The target was the small subunit of an archaeal phosphomevalonate dehydratase: MKELNGRIISKGVVEGEAIISKSPISFLGGVNEEGIVTDKENELFGKSIANKIFVFPSGKGSTVGSYVIYGLAKRGLLKGMVNFESEPIVATGAILGKIPLVDKVNIDEIKDGDIVVVDGNTGTVKIKEQ

The starting binder was an antibody Fv: VH: QVQLVQSGAEVKKPGSSVKVSCKASGGSFEFLIISWVRQAPGQGLEYLGEVAPLFQLTNYNKKFKGRVTITADKSTSTAYMELSSLRSEDTAVYYCARLQEISNLVKDKRSYWGQGTMVTVSS VL: DVVMTQSPLSLPVTLGQPASISCRSSQSLVRGDGNTQLNWFQQRPGQSPRRLIYKASNRDSGVPDRFSGSGSGTDFTLKISRVEAEDVGVYYCMQLLESPLTFGQGTKLEIK

Structure prediction before any mutation:
């Protein structure tokens, strides 16, 4: 079990399969209401983040993006998040949506498909190997 | 049906500030992104910024950097726009408007505009 | 900032005749999800603007079907199939892809 240290943004503990975007993501127009990545320039185009731990470097885009994150959370489609940098859009969406989020994590140490535990109460991310 | 009702006309001196209110009714205020747009006499429309009340997030046109402040008061369902260091070229009608929708949370996709508030800056 | 350019800026039209207003953006307005972030507004004399068209081609509720929008990418058109007296006013295109939101200069439609 590998443990990564980060910063607490949104409390809670969740476990799930990691899905990784290597580039910044705009939730407005980049993720639809079913949790499908719709940004044609993103390597995850057509893939679902639903019921996964979404790992990405940072968010981008407008204030509407916070409402998108909140809506995904209320539909039970967003399990948890890990990133390097949480801008206000992502942070406030996660907090009000009650989605565990740890940032300041070296996301290069997480592989696509890893089972990770996001501990938003301690600011840690644990990688279950195998 | 949402209605946006703005405060009354203002006459201001250069160097002062103005604060225009926009009271929303008939909808869920937390899910109304309120934008501010102005129109100088005989001129076109110019965007100032917006506030997302649920998150208290703002976005500003950097042309007005440091002079515009937009806030939202959830308890009164009212948004405010304050413009400081007023100049004569700030003379305009100021509108609050819903210009952006959040379709996955709100059924009402309509655009709404307040009636406008004339702000006159003169010495 | 995304620059929105309208033509013509003044449009005198005979009642019952068609009208066409052009709007060009300095960059593509297609968002990552494929939706075009271009709206059209009408401002009648002495009134607040109202939205006519959203996402380039969708007519807003209560807008007469003589109004239609078309275009994609950077070039957009608002058409009125038969101009009526109530159509007098200024028409604006607006992009909402990037902040700040920006408007075209406006097209003043008048009956000649």
């Amino acid at each position: 079990m590998k443990e990564l240290n980060g910063r607490i943004i949104s409390k809670g503990v969740v476990e799930g399969e990691a899905i990784i975007s290597k580039s910044p993501i705009s939730f407005l127009g980049g993720v639809n209401e079913e949790g499908i990545v719709t940004d044609k320039e993103n390597e995850l185009f057509g893939k679902s983040i639903a019921n996964k731990i979404f790992v990405f470097p940072s968010g981008k885009g407008s204030t509407v993006g916070s409402y998108v994150i909140y809506g995904l959370a209320k539909r039970g489609l967003l399990k948890g998040m890990v990133n390097f940098e949480s801008e206000p859009i992502v942070a406030t969406g996660a907090i009000l949506g009650k989605i565990p989020l740890v940032d300041k994590v070296n996301i290069d140490e997480i592989k696509d498909g890893d089972i990770v535990v996001v501990d938003g109460n301690t600011g840690t991310v644990k990688i279950k190997e195998q | 049906q949402v209605q946006l009702v703005q405060s009354g006309a203002e006459v201001k001196k250069p160097g002062s500030s103005v604060k225009v209110s926009c009271k929303a009714s008939g909808g869920s205020f937390e899910f109304l992104i309120i934008s501010w747009v102005r129109q100088a006499p005989g001129q076109g429309l110019e965007y100032l910024g917006e506030v997302a009340p649920l998150f208290q997030l703002t976005n500003y046109n950097k042309k007005f950097k440091g002079r515009v402040t937009i806030t939202a008061d959830k308890s009164t369902s009212t948004a405010y726009m304050e413009l400081s260091s007023l100049r004569s070229e700030d003379t305009a009608v100021y509108y609050c408007a819903r210009l952006q929708e959040i379709s996955n949370l709100v059924k009402d996709k309509r655009s709404y505009w307040g009636q406008g508030t004339m702000v006159t800056v003169s010495s | 900032d995304v620059v929105m350019t309208q033509s013509p800026l003044s449009l005198p039209v005979t009642l019952g005749q068609p009208a066409s207003i052009s709007c060009r953006s300095s960059q593509s307005l297609v968002r990552g999800d494929g939706n075009t972030q271009l709206n059209w507004f009408q401002q009648r004399p002495g009134q607040s603007p109202r939205r006519l068209i959203y996402k380039a081609s969708n007519r807003d509720s209560g807008v007469p079907d003589r109004f239609s929008g078309s275009g994609s990418g950077t070039d957009f058109t608002l058409k009125i199939s038969r101009v009526e007296a109530e159509d007098v006013g200024v028409y604006y295109c607006m992009q909402l892809l990037e902040s700040p939101l920006t408007f075209g200069q406006g097209t003043k439609l008048e009956i000649k």

The site centred on the target's helical stretch from Thr63 to Arg75, flanked by helical residues between Pro88 and Leu96 and by loop residues including Leu28, Gly29 and Glu33. All three heavy-chain binding loops (CDRs) met Tyr67.

Antibody residues are marked heavy or light and numbered sequentially along each chain; unmarked residues are the target's. All structures and binding effects described here were predicted by computer, not measured. Each variant was built on, and compared with, the best design so far, called the reference.

## Variant 1

Heavy p.Glu30Asp shortened a CDR-H1 residue with a backbone hydrogen bond to Tyr67, and heavy p.Asn104Phe replaced a CDR-H3 residue resting against Glu33. Predicted affinity rose, and this became the reference. The hydrogen bond survived, while heavy Phe104 added Val68, Gly71, Leu72 and Arg75. Covering that largely nonpolar helix face probably helped, although neither mutation was tested alone.

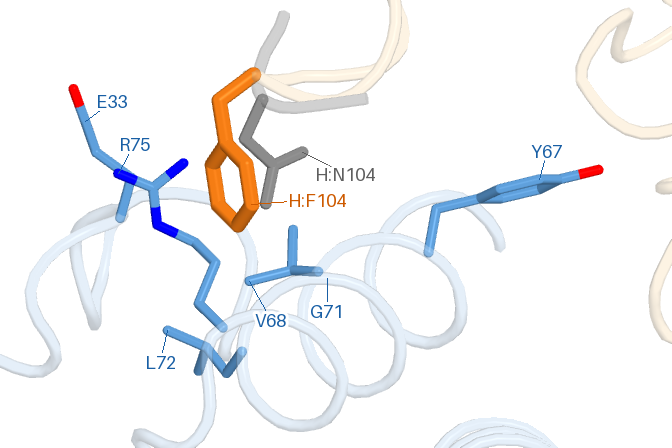
Heavy p.Asn104Phe near Glu33, Val68, Leu72 and Arg75, with the old side chain gray, the new one orange and target residues blue. Only one of the repeated predictions is pictured each time, with dashes for its possible hydrogen bonds; the description keeps to bonds found in a majority of the models.

## Variant 2

Heavy p.Asp30Tyr, p.Phe55Leu and p.Leu105Asn altered three partners of Tyr67. Heavy Phe55, in CDR-H2, had also touched Ser66, Tyr70, Thr92, Gly93 and Leu96, and heavy Leu105 had touched Gly71. Predicted affinity fell sharply. No reliable pose emerged, so lost hydrophobic packing was only a plausible explanation.

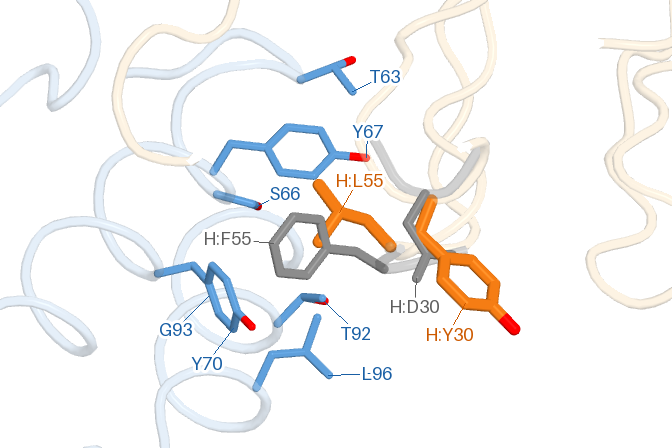
Heavy p.Phe55Leu and p.Asp30Tyr with Tyr67, Tyr70, Thr92 and Leu96.

## Variant 3

Heavy p.Leu32Val changed a residue grazing Tyr67, and heavy p.Leu57Arg one lying against Thr63, Pro88 and Ile89. The pair was expected to hurt binding badly. Heavy Arg57 met only Pro88 and Thr92, and its loop neighbours lost Gly93 and Leu96. A charge probably suited this mostly nonpolar patch poorly.

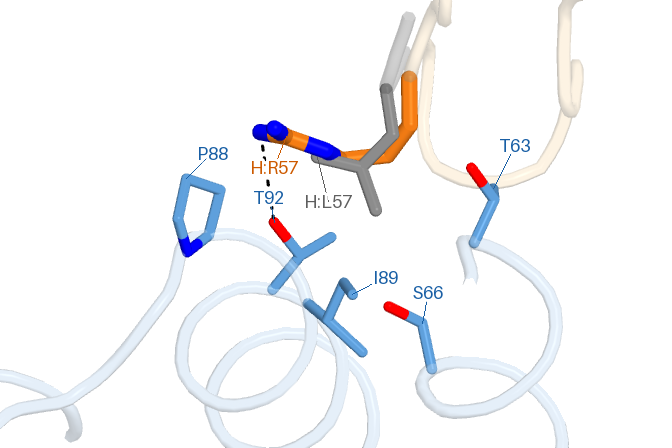
Heavy p.Leu57Arg beside Thr63, Pro88, Ile89 and Thr92.

## Variant 4

Heavy p.Glu50Asn replaced a hydrogen-bond partner of Thr63, heavy p.Ser103Met a residue without steady contacts, and heavy p.Phe104Asn the ring on the helix. Predicted affinity decreased. Heavy Met103 reached Asn32, Glu33 and Val68, and heavy Asn104 hydrogen-bonded to Glu33, but these gains apparently could not offset losing the ring and the Thr63 bond.

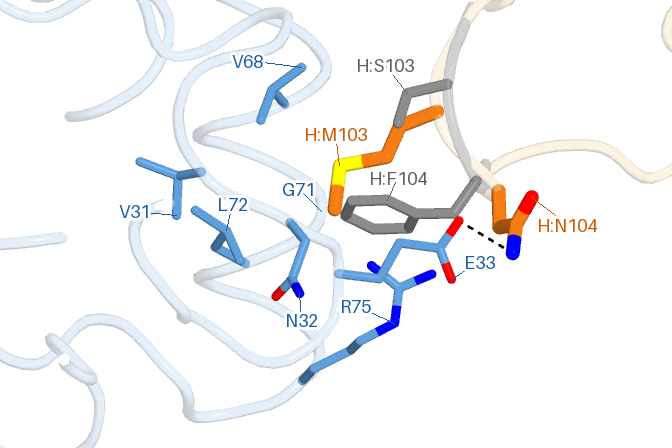
Heavy p.Phe104Asn and p.Ser103Met near Asn32, Glu33, Val68 and Leu72.

## Variant 5

Heavy p.Leu54Phe and p.Leu57Tyr made two CDR-H2 leucines aromatic. The first had touched Tyr67, Tyr70 and Leu96, the second Thr63, Pro88 and Ile89. A large fall in predicted affinity followed. Heavy Tyr57 kept those partners, but heavy Phe54 lost Tyr67 and heavy Phe55 lost Gly93, suggesting that the extra bulk unseated the loop.

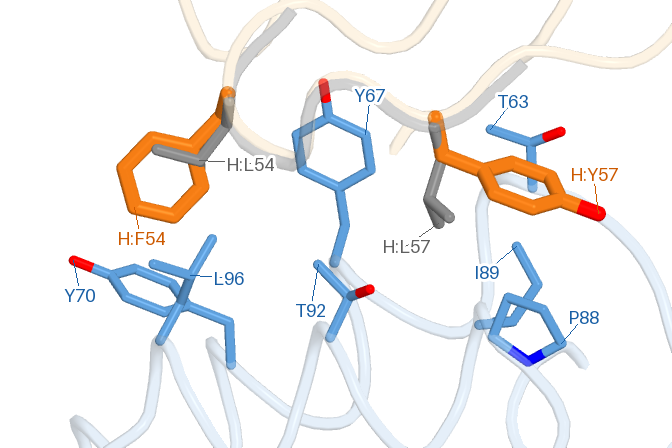
Heavy p.Leu57Tyr and p.Leu54Phe with Tyr67, Tyr70, Pro88 and Ile89.

## Variant 6

Heavy p.Asp30Glu restored glutamate beside Tyr67, heavy p.Phe104Trp enlarged the ring over Val68 and Leu72, and heavy p.Val106Phe changed a residue lacking steady contacts. Predicted affinity was essentially unchanged, so variant 1 remained the reference. Tryptophan covered the same residues as phenylalanine and heavy Phe106 reached Tyr67, while heavy Leu105 lost Gly71. Either ring seemed acceptable at heavy 104.

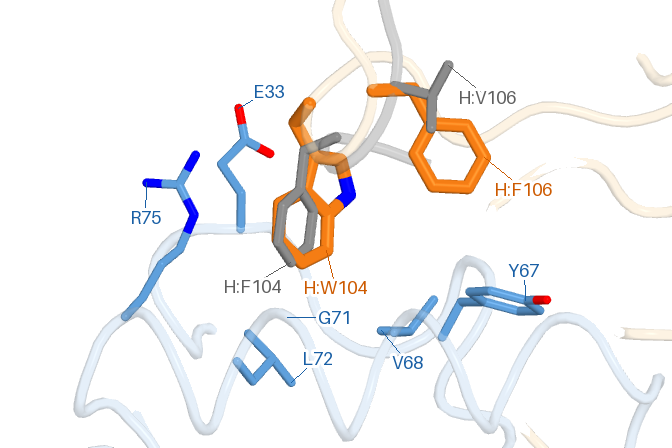
Heavy p.Phe104Trp and p.Val106Phe near Tyr67, Val68, Leu72 and Arg75.

## Variant 7

Heavy p.Glu50Tyr, p.Glu101Leu and p.Leu105Asn replaced residues that had, respectively, hydrogen-bonded to Thr63, brushed Val64, and covered Tyr67 and Gly71. Together they were expected to reduce affinity greatly. The complex could not be modelled confidently, leaving the cause open, although variant 2 had shared the polar substitution at heavy 105.

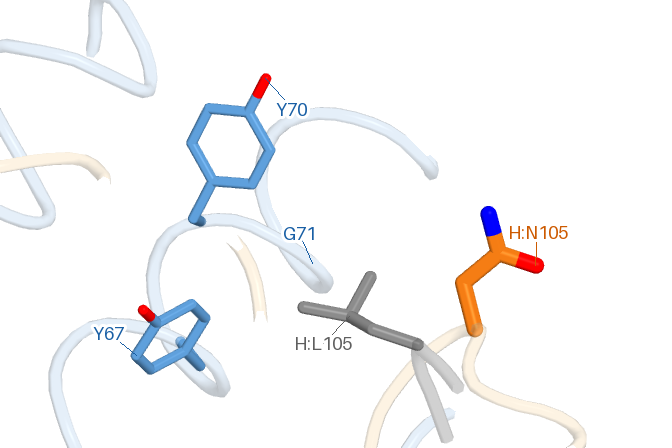
Heavy p.Leu105Asn, laid onto the reference's pose, beside Tyr67, Tyr70 and Gly71.

## Variant 8

In CDR-H2, heavy p.Ala52Asp changed a small residue set against Tyr67, and heavy p.Pro53Leu one that only skimmed it. Predicted affinity decreased steeply. With no trustworthy pose, a buried charge and an altered loop shape remained conjectures.

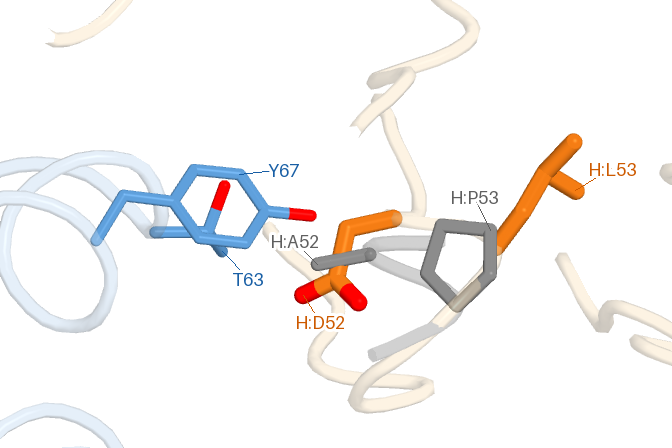
Heavy p.Ala52Asp and p.Pro53Leu near Thr63 and Tyr67.

## Variant 9

Heavy p.Leu54Ile and p.Leu105Val replaced two leucines on Tyr67, the first also touching Tyr70 and Leu96, the second Gly71. Predicted affinity fell a long way. Heavy Ile54 retained only Tyr67, heavy Val105 hardly reached the helix, and contacts with Ile89 and Gly93 vanished. Both replacements were hydrophobic, so shape and reach probably mattered.

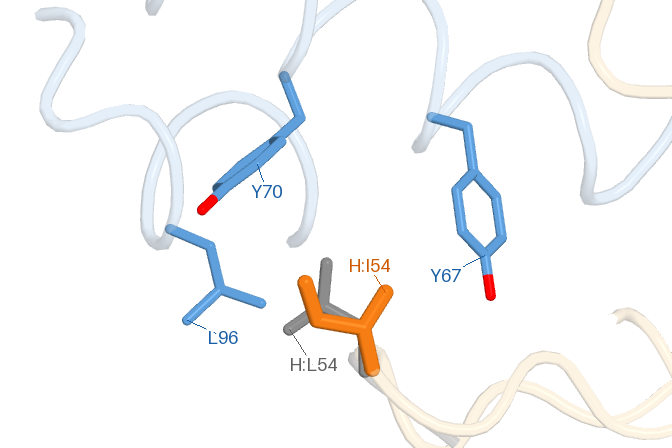
Heavy p.Leu54Ile with Tyr67, Tyr70 and Leu96.

## Variant 10

Heavy p.Phe104Gly removed the ring from the helix, and light p.Arg31Tyr changed a CDR-L1 residue against Leu28 and Gly29. This was expected to hurt binding severely. Light Tyr31 kept both contacts, whereas heavy Gly104 traded its packing for backbone hydrogen bonds to Glu33 and Arg75. As in variant 4, polar bonds seemed a poor substitute for the ring.

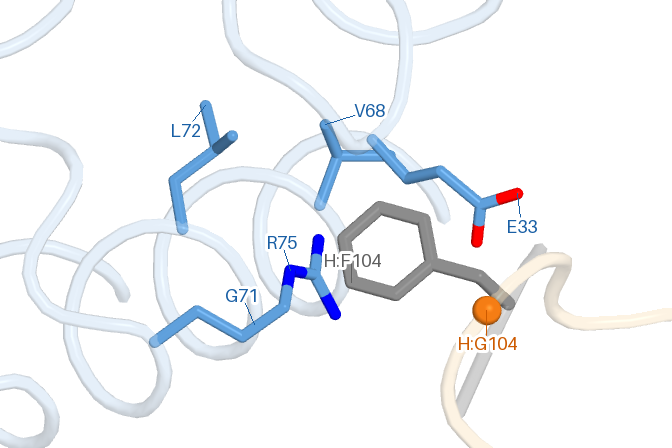
Heavy p.Phe104Gly near Glu33, Val68, Leu72 and Arg75.

## Variant 11

Heavy p.Phe31Tyr, p.Ile33Trp and p.Glu101Trp enlarged three residues. The first had contacted Tyr67 and Tyr70, the second Val64 and Tyr67, and the third, faintly, Val64. Predicted affinity decreased greatly. Two tryptophans may have crowded Val64, but there was no dependable pose to check.

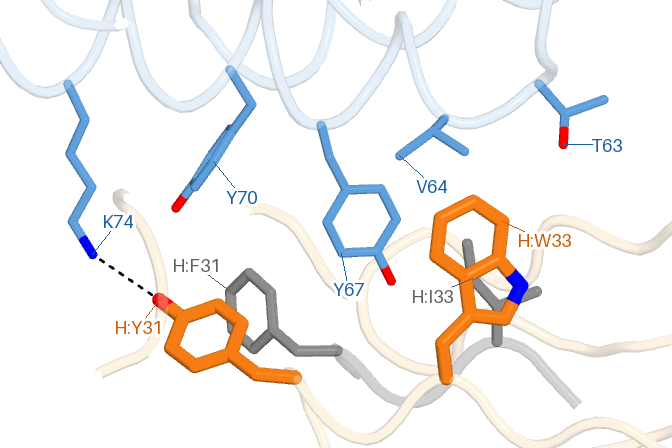
Heavy p.Ile33Trp and p.Phe31Tyr with Val64, Tyr67 and Tyr70.

## Variant 12

Heavy p.Leu54Trp replaced the leucine on Tyr67, Tyr70 and Leu96, and light p.Gly32Val a glycine skimming Gly29 and Thr38 to Lys40. The combination was expected to reduce affinity. Heavy Trp54 held only Tyr70. Light Val32 settled against Gly29 and Asp39, but light Asp33 lost its backbone hydrogen bond to Gly29. Either disturbance could have been responsible.

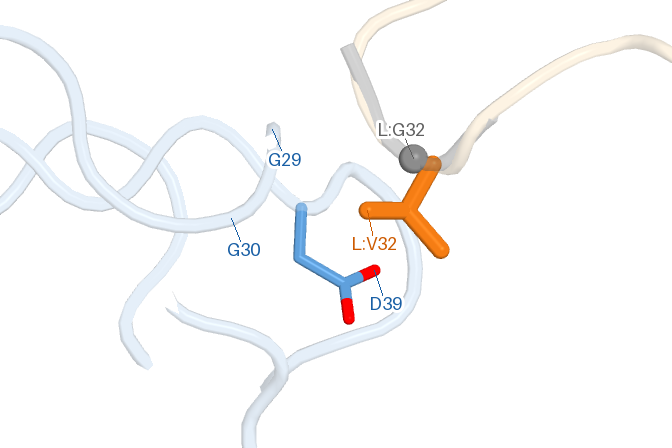
Light p.Gly32Val beside Gly29, Gly30 and Asp39.

## Variant 13

Heavy p.Gln100Arg and p.Ile102Pro changed CDR-H3 residues lying against Val64 and Tyr67, respectively. Predicted affinity increased, and both mutations entered the reference. Each position kept its partner and heavy Ile33 lost Val64, so contacts did not explain the gain. Proline may have stiffened the loop in a useful shape.

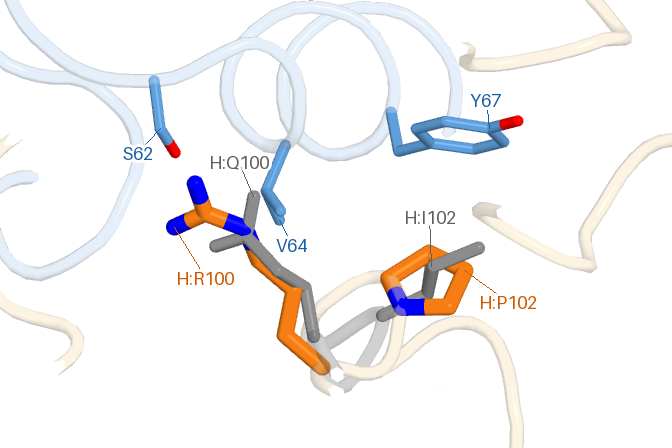
Heavy p.Gln100Arg and p.Ile102Pro near Ser62, Val64 and Tyr67.

## Variant 14

Heavy p.Ser103Gly trimmed a residue grazing Val64 and Val68, light p.Arg31Leu changed the partner of Leu28 and Gly29, and light p.Leu96Ser altered a CDR-L3 residue without steady contacts. The trio was expected to enhance affinity and was carried forward. Light Leu31 kept both contacts, perhaps matching nonpolar Leu28 better than arginine had. Among several shifts elsewhere, heavy Asn59 gained a hydrogen bond to Thr63. No single mutation could be credited.

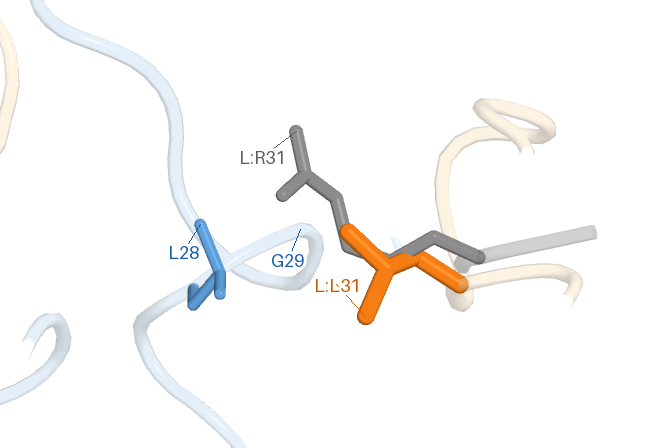
Light p.Arg31Leu beside Leu28 and Gly29.

## Variant 15

Heavy p.Phe31Trp enlarged the ring on Tyr67 and Tyr70, and heavy p.Gly103Glu put a charge where glycine had brushed Val64, Tyr67 and Val68. Predicted affinity fell sharply. Heavy Trp31 kept both tyrosines and heavy Glu103 reached Leu28, but heavy Asn59 lost its Thr63 bond and heavy Phe55 lost Gly93. The larger side chains may have shifted the interface.

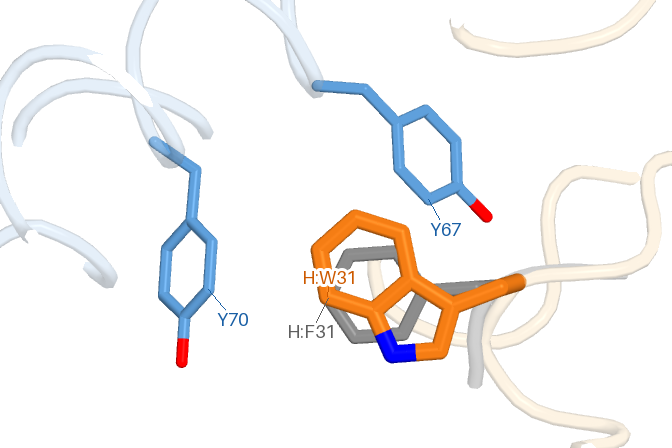
Heavy p.Phe31Trp with Tyr67 and Tyr70.

## What the predictions favored

Variant 14 was the best design, with predicted affinity far above the start. It carried heavy p.Glu30Asp, p.Gln100Arg, p.Ile102Pro, p.Ser103Gly and p.Asn104Phe, with light p.Arg31Leu and p.Leu96Ser. Its confidently modelled interface also included a salt bridge from heavy Lys107 to Glu33.

Its sequence was: VH: QVQLVQSGAEVKKPGSSVKVSCKASGGSFDFLIISWVRQAPGQGLEYLGEVAPLFQLTNYNKKFKGRVTITADKSTSTAYMELSSLRSEDTAVYYCARLREPGFLVKDKRSYWGQGTMVTVSS VL: DVVMTQSPLSLPVTLGQPASISCRSSQSLVLGDGNTQLNWFQQRPGQSPRRLIYKASNRDSGVPDRFSGSGSGTDFTLKISRVEAEDVGVYYCMQSLESPLTFGQGTKLEIK

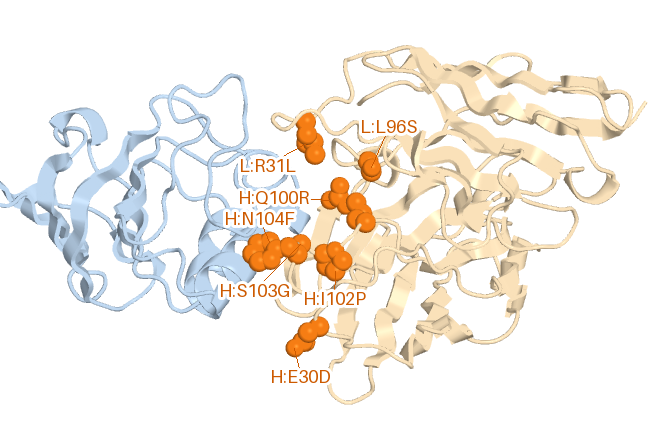
The whole final complex, with the target pale blue, the binder pale orange and side chains that differ from the start as orange spheres.

The predictions favored a close-fitting hydrophobic surround for Tyr67 and Tyr70, built from heavy Phe31, Ile33, Ala52, Leu54, Phe55, Pro102 and Leu105. Beside it, they favored an aromatic ring at heavy 104 over Val68 and Leu72, and leucine at heavy 57 on Pro88 and Ile89. Polar heavy Glu50 and Asn59 supplied hydrogen bonds to Thr63, while nonpolar light Leu31 and the backbone of light Gly32 and Asp33 met the target's loops.

Because mutations came in groups, the warnings were inferences. The predictions disfavored enlarging heavy 31 or 33, shrinking heavy 55, placing charge at heavy 52 or 57, removing the ring at heavy 104, and replacing the leucines at heavy 54, 57 and 105, even with other hydrophobic residues.